A histidine, the residue that Hpt domains use to relay a phosphoryl group, sits in this largely helical binding site. The target is an Hpt domain-containing protein from Colwelliaceae, and its partner is a two-helix, 63-residue minibinder.

Target: MKNQNIDKVKLQLPGINYDIGVANVLGDDEIYQEIILMFYEDHSKDDENIQKAILRYDGDNCKRLVHTLKGVACSIGAMALFEQVKLLDIAINERREGDYQHLLEALKPEFNRVIKGIEIALINKM

Starting binder: DDDEDEDEEDRNEEKKRRILEHLAEIYKAAKEASKEDDDDGDDLISKFEELIFWLIRLLIRKQ

Predicted starting complex, target first:
């Protein structure tokens, strides 16, 4: 009873636009926060896994990982991350292999900002 | 008061199911309009696919 409010104004998620993300689940704050936790469970290692796919010349896995990360970033409202991942996704679709590594390096800072924000706000309470 | 626990769980599951149905309708319409090429100018389809997968997993996880 006393814990009936989830104060979305105080939920600090760097790199994630809460209002954009929660609209994707029809404004339901509780379900949206479950979605953010599932994003963390599923995707917190994506930068490492994409790096491995590039180094191993595993083009199918690289394409799959990058395309999925683009979609899930948009799903949670991580719009700056979405734009960075989209650049790599485009390079993969155009087969510009010489651009893969530097585009991955470019998206890593935003990816890490998003992941750390989720850890602080929802996982670790630092 | 009363037996809100059971109603609250039923209501939560119903909310997830209603959101899933809504997303599935949007996804179906977007897929029909796109005719599936791999045009990344419209990222709407990928977004809804991932949301739908997550909602299904939440419903299967019980409660």
């Amino acid at each position: 009873m006393k814990n009936q409010n989830i104060d979305k104004v105080k939920l600090q998620l760097p790199g994630i636009n809460y209002d954009i993300g929660v609209a994707n689940v029809l404004g339901d704050d509780e379900i949206y926060q479950e979605i953010i936790l599932m994003f963390y469970e599923d995707h917190s290692k994506d930068d490492e896994n994409i790096q491995k796919a590039i180094l191993r010349y595993d083009g199918d896995n690289c394409k799959r990982l990058v395309h999925t990360l683009k979609g899930v970033a948009c799903s949670i409202g991580a719009m700056a991350l979405f734009e960075q991942v989209k650049l790599l996704d485009i390079a993969i679709n155009e087969r510009r292999e010489g651009d893969y590594q530097h585009l991955l390096e470019a998206l890593k800072p935003e990816f890490n900002r998003v992941i750390k924000g989720i850890e602080i706000a929802l996982i670790n309470k630092m | 008061d009363d037996d809100e626990d059971e109603d609250e769980e039923d209501r939560n599951e119903e909310k997830k199911r209603r959101i899933l149905e809504h997303l599935a309708e949007i996804y179906k319409a977007a897929k029909e309009a796109s005719k599936e090429d791999d045009d990344d100018g419209d990222d709407l389809i990928s977004k809804f696919e991932e949301l739908i997968f997550w909602l299904i997993r939440l419903l299967i996880r019980k409660q």

All structures and outcomes here are computed, so experiments might show something different. Mutations always refer to the binder, and each design is compared with the template, the best binder so far.

## Design 1

Q: What does p.Lys47Pro/p.Arg61Lys do?

A: It is predicted to be harmless, and the template stays. In helix 2, Pro47 keeps contact with target Cys74 and a backbone hydrogen bond to target Ser75, but loses target Asn24. Loop residue 61 gives up its salt bridge to target Glu41. Neither lost interaction appears essential.

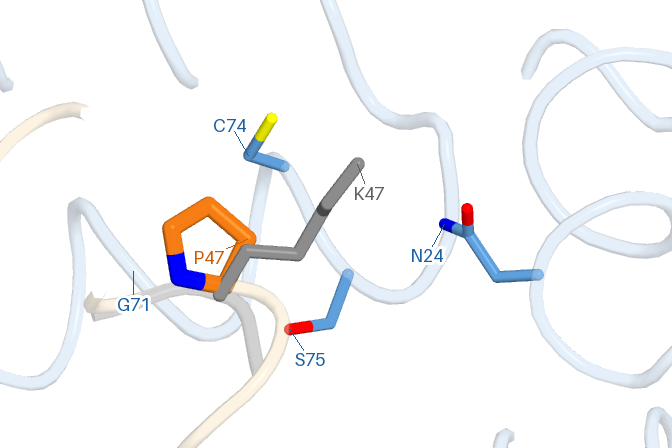
Mutation p.Lys47Pro (old side chain gray, new orange) is shown with target Asn24, Gly71, Cys74 and Ser75 (blue). Throughout, dashed lines are the polar contacts of just the one model drawn; the description keeps to bonds found in a majority of the models.

## Design 2

Q: How does p.His22Ile/p.Glu50Lys fare?

A: It is predicted to boost binding greatly and becomes the template. In helix 1, His22 touched only target Leu26, whereas Ile22 also reaches Val25 and Ile31, a hydrophobic patch suited to its branched side chain. In helix 2, residue 50 still meets target Val72, but lysine may better suit the nearby acidic target Asp42.

The binder also shifts: its Arg18 pairs with target Asp28, and its Lys15 moves from that aspartate to target Glu34. Neither mutation can take sole credit.

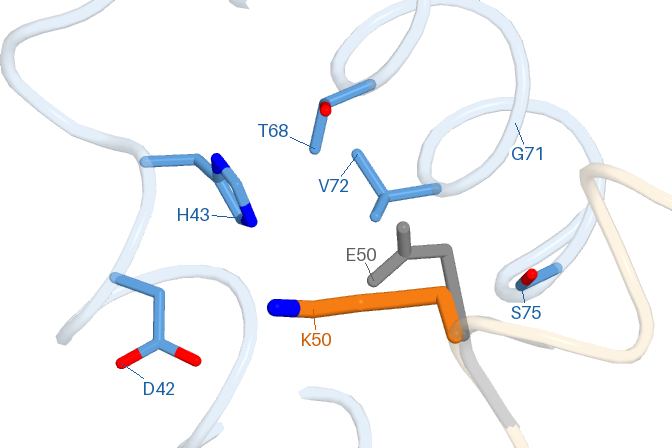
Mutation p.Glu50Lys appears with target Asp42, Thr68, Gly71 and Val72.

## Design 3

Q: What follows from p.Arg18Asn/p.Lys50Leu?

A: This design is less likely to bind, by the model, and is dropped. Neutral Asn18 in helix 1 loses arginine's salt bridges to target Asp28 and Glu30. Leu50 keeps target Val72 and adds Gly71, while binder Arg61 loses its bridge to target Glu41. Removing positive charge near an acidic surface plausibly outweighs the extra packing.

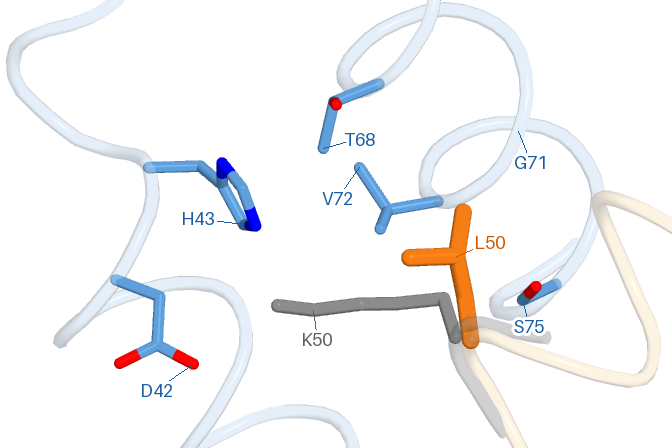
Mutation p.Lys50Leu appears with target Asp42, Thr68, Gly71 and Val72.

## Design 4

Q: How does p.Ser46Leu/p.Trp54Phe compare?

A: It is expected to be a stronger binder, and both helix 2 mutations are carried forward. Leu46 trades serine's hydrogen bond to target His67 for packing against that histidine, Lys70 and Gly71. Phe54 loses tryptophan's hydrogen bond to target Asp42 and contact with Ile76, but stays among target Ile35, Met38, Phe39 and Val72. Binder Lys50 also gains target Thr68 and Gly71. Broader nonpolar packing may more than repay the lost hydrogen bonds.

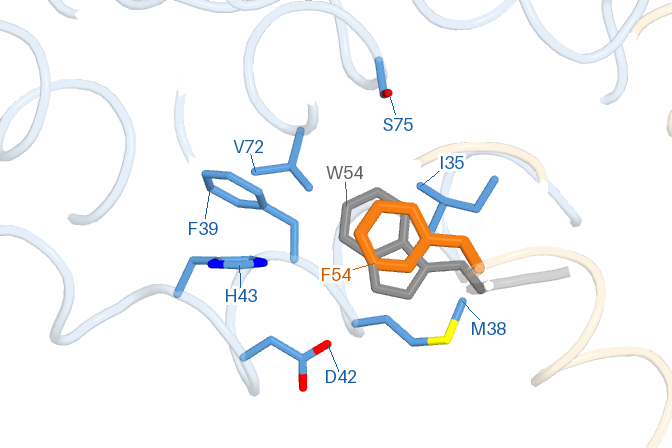
Mutation p.Trp54Phe is shown among target Ile35, Met38, Phe39 and Val72.

## Design 5

Q: What is the effect of p.Glu21Ala/p.Phe48Tyr?

A: Predicted binding is about the same, so the template stands. Residue 21 in helix 1 only grazes target Leu26, and neither ring at 48 in helix 2 makes lasting contact.

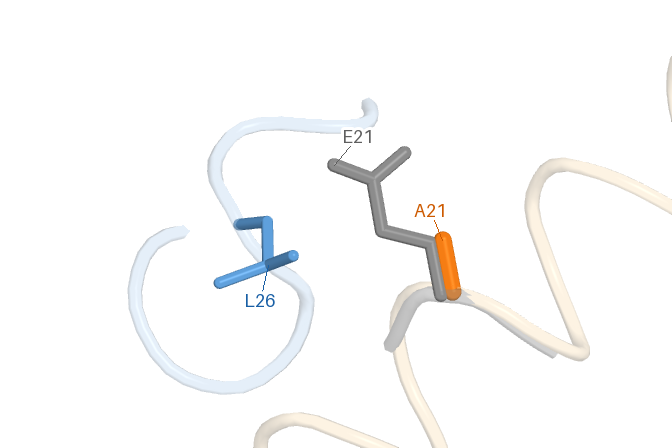
Mutation p.Glu21Ala is drawn beside target Leu26.

## Design 6

Q: What happens with p.Ser34Glu/p.Lys47Ala?

A: The pair is predicted to be harmless but is not kept. Residue 34 in helix 1 stays off the interface. Ala47 loses lysine's hydrogen bonds to target Asn24 and Ser75 yet still rests against target Cys74 and Ser75, suggesting that a small side chain suffices.

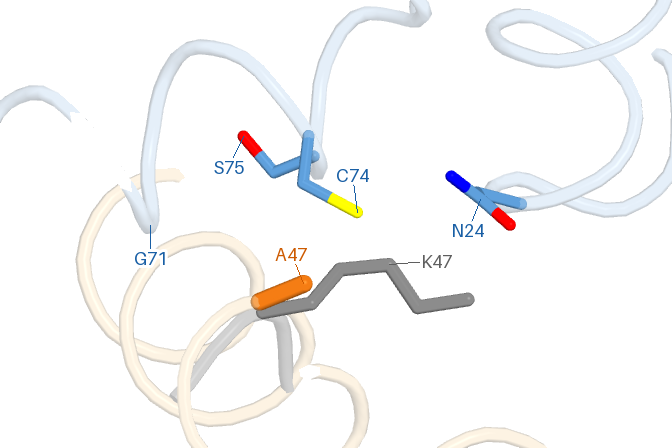
Mutation p.Lys47Ala appears with target Asn24, Cys74 and Ser75.

## Design 7

Q: Where does p.Glu21Ala/p.Ile26Leu lead?

A: The design is about as likely to bind, by the model, leaving the template unchanged. Before and after, these helix 1 positions merely brush the target, 21 at Leu26 and 26 at Asn24.

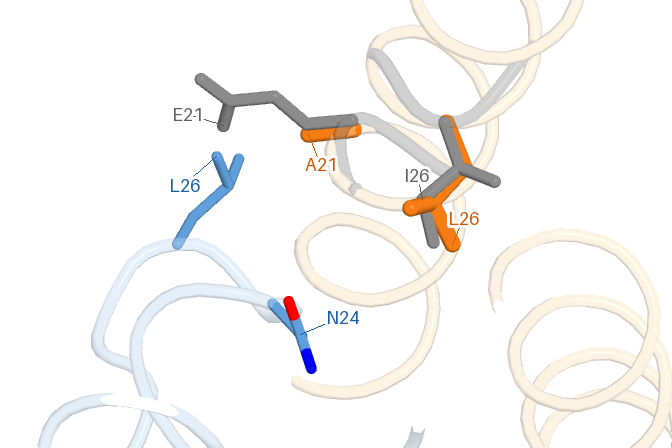
Mutations p.Glu21Ala/p.Ile26Leu are shown with target Asn24 and Leu26.

## Design 8

Q: What comes of combining p.Lys47Ala/p.Phe48Tyr?

A: An equally strong binder is expected, and the template stays. Ala47 again sheds lysine's hydrogen bonds, Tyr48 skims target Asn24, and binder Leu51 picks up target Ile35, apparently with little net effect.

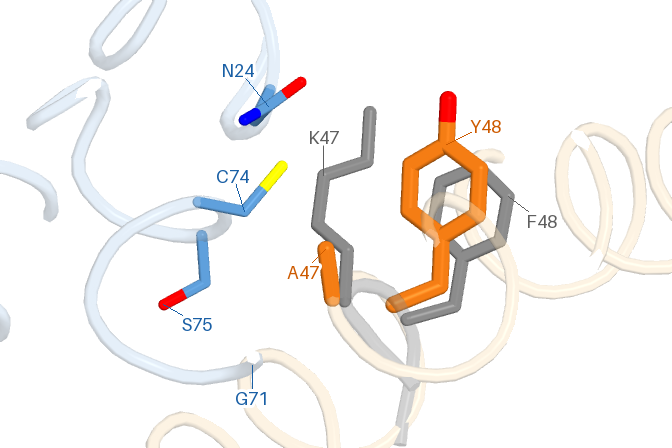
Mutations p.Lys47Ala/p.Phe48Tyr appear with target Asn24, Cys74 and Ser75.

## Design 9

Q: How does p.Asp40Leu/p.Leu55Pro fare?

A: It is predicted to be very harmful and is discarded. In the template's helix 2, Asp40 hardly reaches target Lys86, while Leu55 lies against target Ile35. The variant cannot be placed reliably, so its contacts are unknown. Proline may distort the helix as well as removing leucine's packing, although it was tolerated at 47 and the change at 40 could contribute.

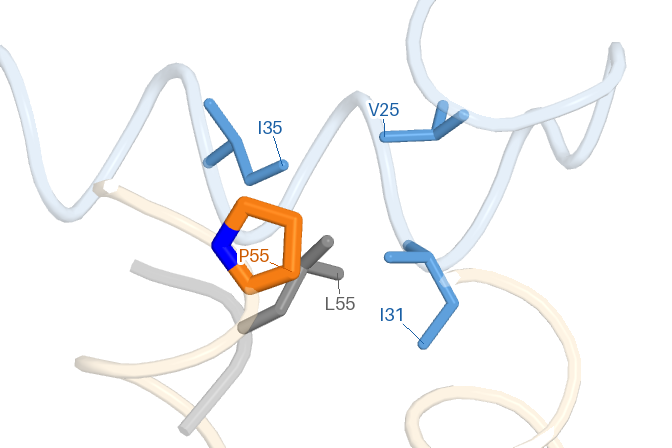
Mutation p.Leu55Pro is drawn with target Val25, Ile31 and Ile35.

## Design 10

Q: What does p.Leu51Arg/p.Arg57Trp do?

A: The pair is predicted to diminish binding sharply and is rejected. In helix 2, Leu51 sat against target Asn24 and Ser75, while Arg57 leaned on target Met38 and formed a salt bridge with Asp42. No dependable arrangement emerges for the variant. Arginine may bring charge into a snug space, and tryptophan cannot replace the salt bridge; either could be responsible.

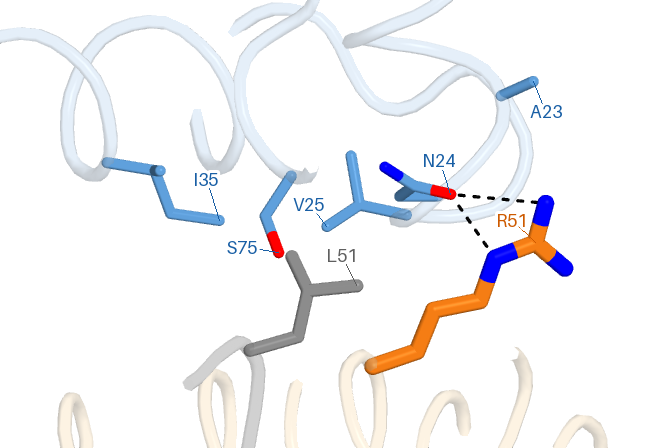
Mutation p.Leu51Arg is shown with target Asn24, Val25, Ile35 and Ser75.

## Design 11

Q: What results from p.Asp10Lys/p.Lys47Ala?

A: The model finds binding neither more nor less likely, so the template holds. The charge reversal at 10 in helix 1 has no stable target partner, and Ala47 still meets target Cys74 and Ser75.

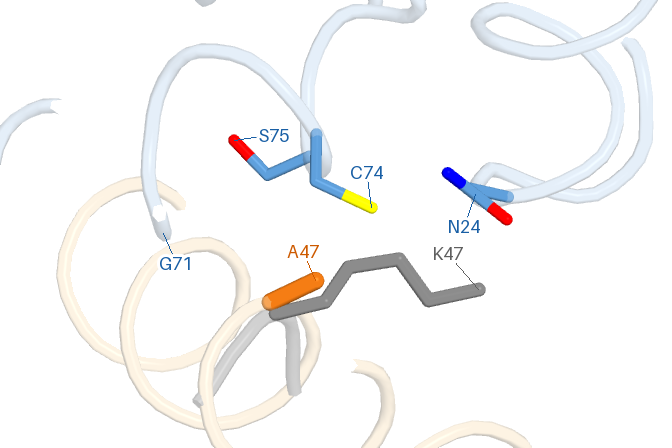
Mutation p.Lys47Ala is drawn beside target Asn24, Cys74 and Ser75.

## Design 12

Q: How does p.Asp2Ser/p.Phe48Tyr compare?

A: It is predicted to be harmless and is not adopted. Neither residue 2, at the start of helix 1, nor residue 48 steadily engages the target in either form.

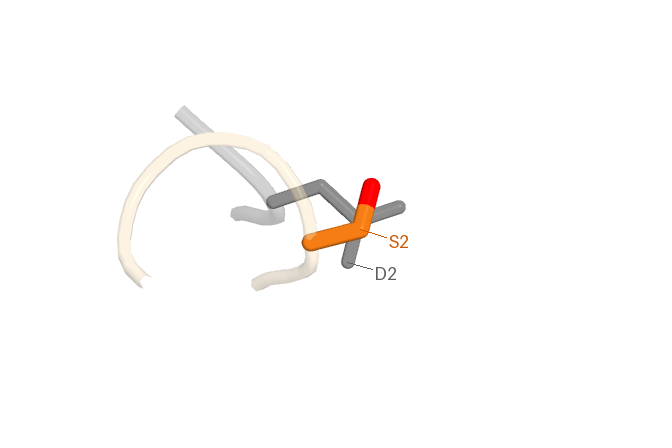
Mutation p.Asp2Ser is shown with no target residue near enough to draw.

## Design 13

Q: What follows from p.Ile22Lys/p.Leu58Ala?

A: A weaker binder is expected, and the template is retained. Lys22 keeps isoleucine's contacts with target Val25, Leu26 and Ile31 and adds a salt bridge to Asp28. Binder Arg57 gains another with target Glu41. However, Leu58 in helix 2 covered target Ile31, Glu34 and Met38, and alanine scarcely reaches the last two. That lost packing may outweigh the new bridges, though placing lysine on a hydrophobic patch could also cost something.

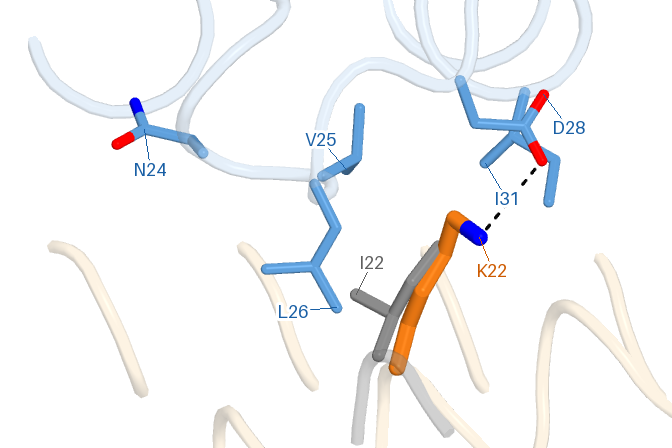
Mutation p.Ile22Lys appears with target Val25, Leu26, Asp28 and Ile31.

## Design 14

Q: What happens with p.Glu21Lys/p.Lys47Ala?

A: Binding is predicted to stay level, and the template remains. Lys21 now settles on target Leu26, while Ala47 loses lysine's hydrogen bonds. Binder Leu51 gains target Ile35 as binder Leu46 loses target Lys70. These changes may be minor or may cancel.

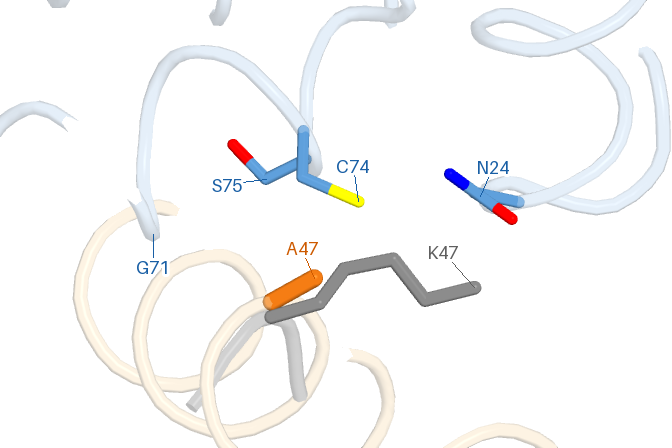
Mutation p.Lys47Ala is shown near target Asn24, Cys74 and Ser75.

## Design 15

Q: What is the effect of p.Phe54Tyr/p.Leu55Arg?

A: By the model, this design is far less likely to bind, and it is dropped. Phe54 nestled among target Ile35, Met38, Phe39 and Val72, with binder Leu55 also on that isoleucine. The variant's placement is too uncertain to assign contacts. Burying a hydroxyl and a charge on this oily surface is probably costly, but their effects cannot be separated.

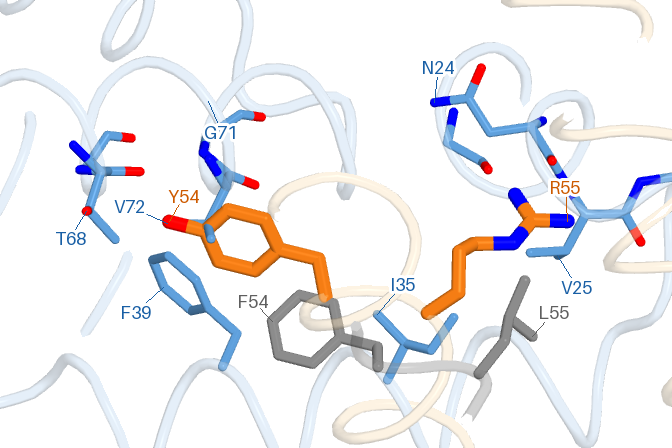
Mutations p.Phe54Tyr/p.Leu55Arg are overlaid on the template's pose, with target Val25, Ile35, Phe39 and Val72.

## Design 16

Q: What does p.Asp10Lys/p.Asp37Gly do?

A: It is expected to bind about as well as the template, which stays. Residue 10 in helix 1 and residue 37 in the connecting loop make no lasting target contact before or after.

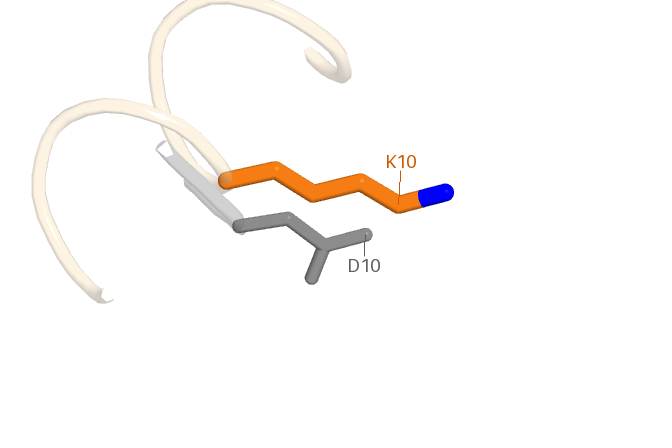
Mutation p.Asp10Lys is shown with no target residue close enough to include.

## What the target wants

The best binder overall is Design 4, carrying p.His22Ile/p.Ser46Leu/p.Glu50Lys/p.Trp54Phe. It is predicted to bind far better than the starting design.

Final binder: DDDEDEDEEDRNEEKKRRILEILAEIYKAAKEASKEDDDDGDDLILKFEKLIFFLIRLLIRKQ

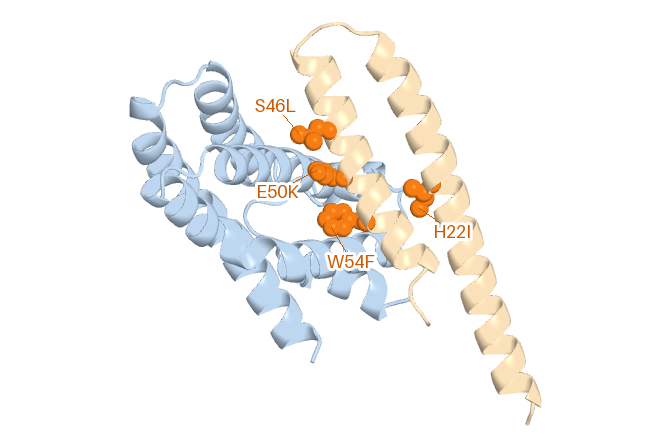
The final complex shows the target in pale blue and the binder in pale orange, with side chains changed from the start as orange spheres.

The predictions favor a hydrophobic face on binder helix 2: phenylalanine at 54 against target Ile35, Met38, Phe39 and Val72, supported by leucines at 46, 51, 55 and 58. On helix 1, they favor isoleucine at 22 over target Val25, Leu26 and Ile31.

Around this core they favor complementary charge. Binder Lys15, Arg18 and Arg57 pair with target acids, binder Asp43 pairs with target Lys70 and Lys86, and binder Lys50 lies along target Thr68, Gly71 and Val72. Binder position 47 tolerates smaller residues despite its contacts, and the changes tried at 2, 10, 21, 26, 34, 37 and 48 matter little.

Since mutations came in pairs, individual preferences remain inferences. The predictions argue against putting charge or polar groups into the hydrophobic core, placing proline at 55, shrinking Leu58, or removing the positive charges at 18, 50 and 57.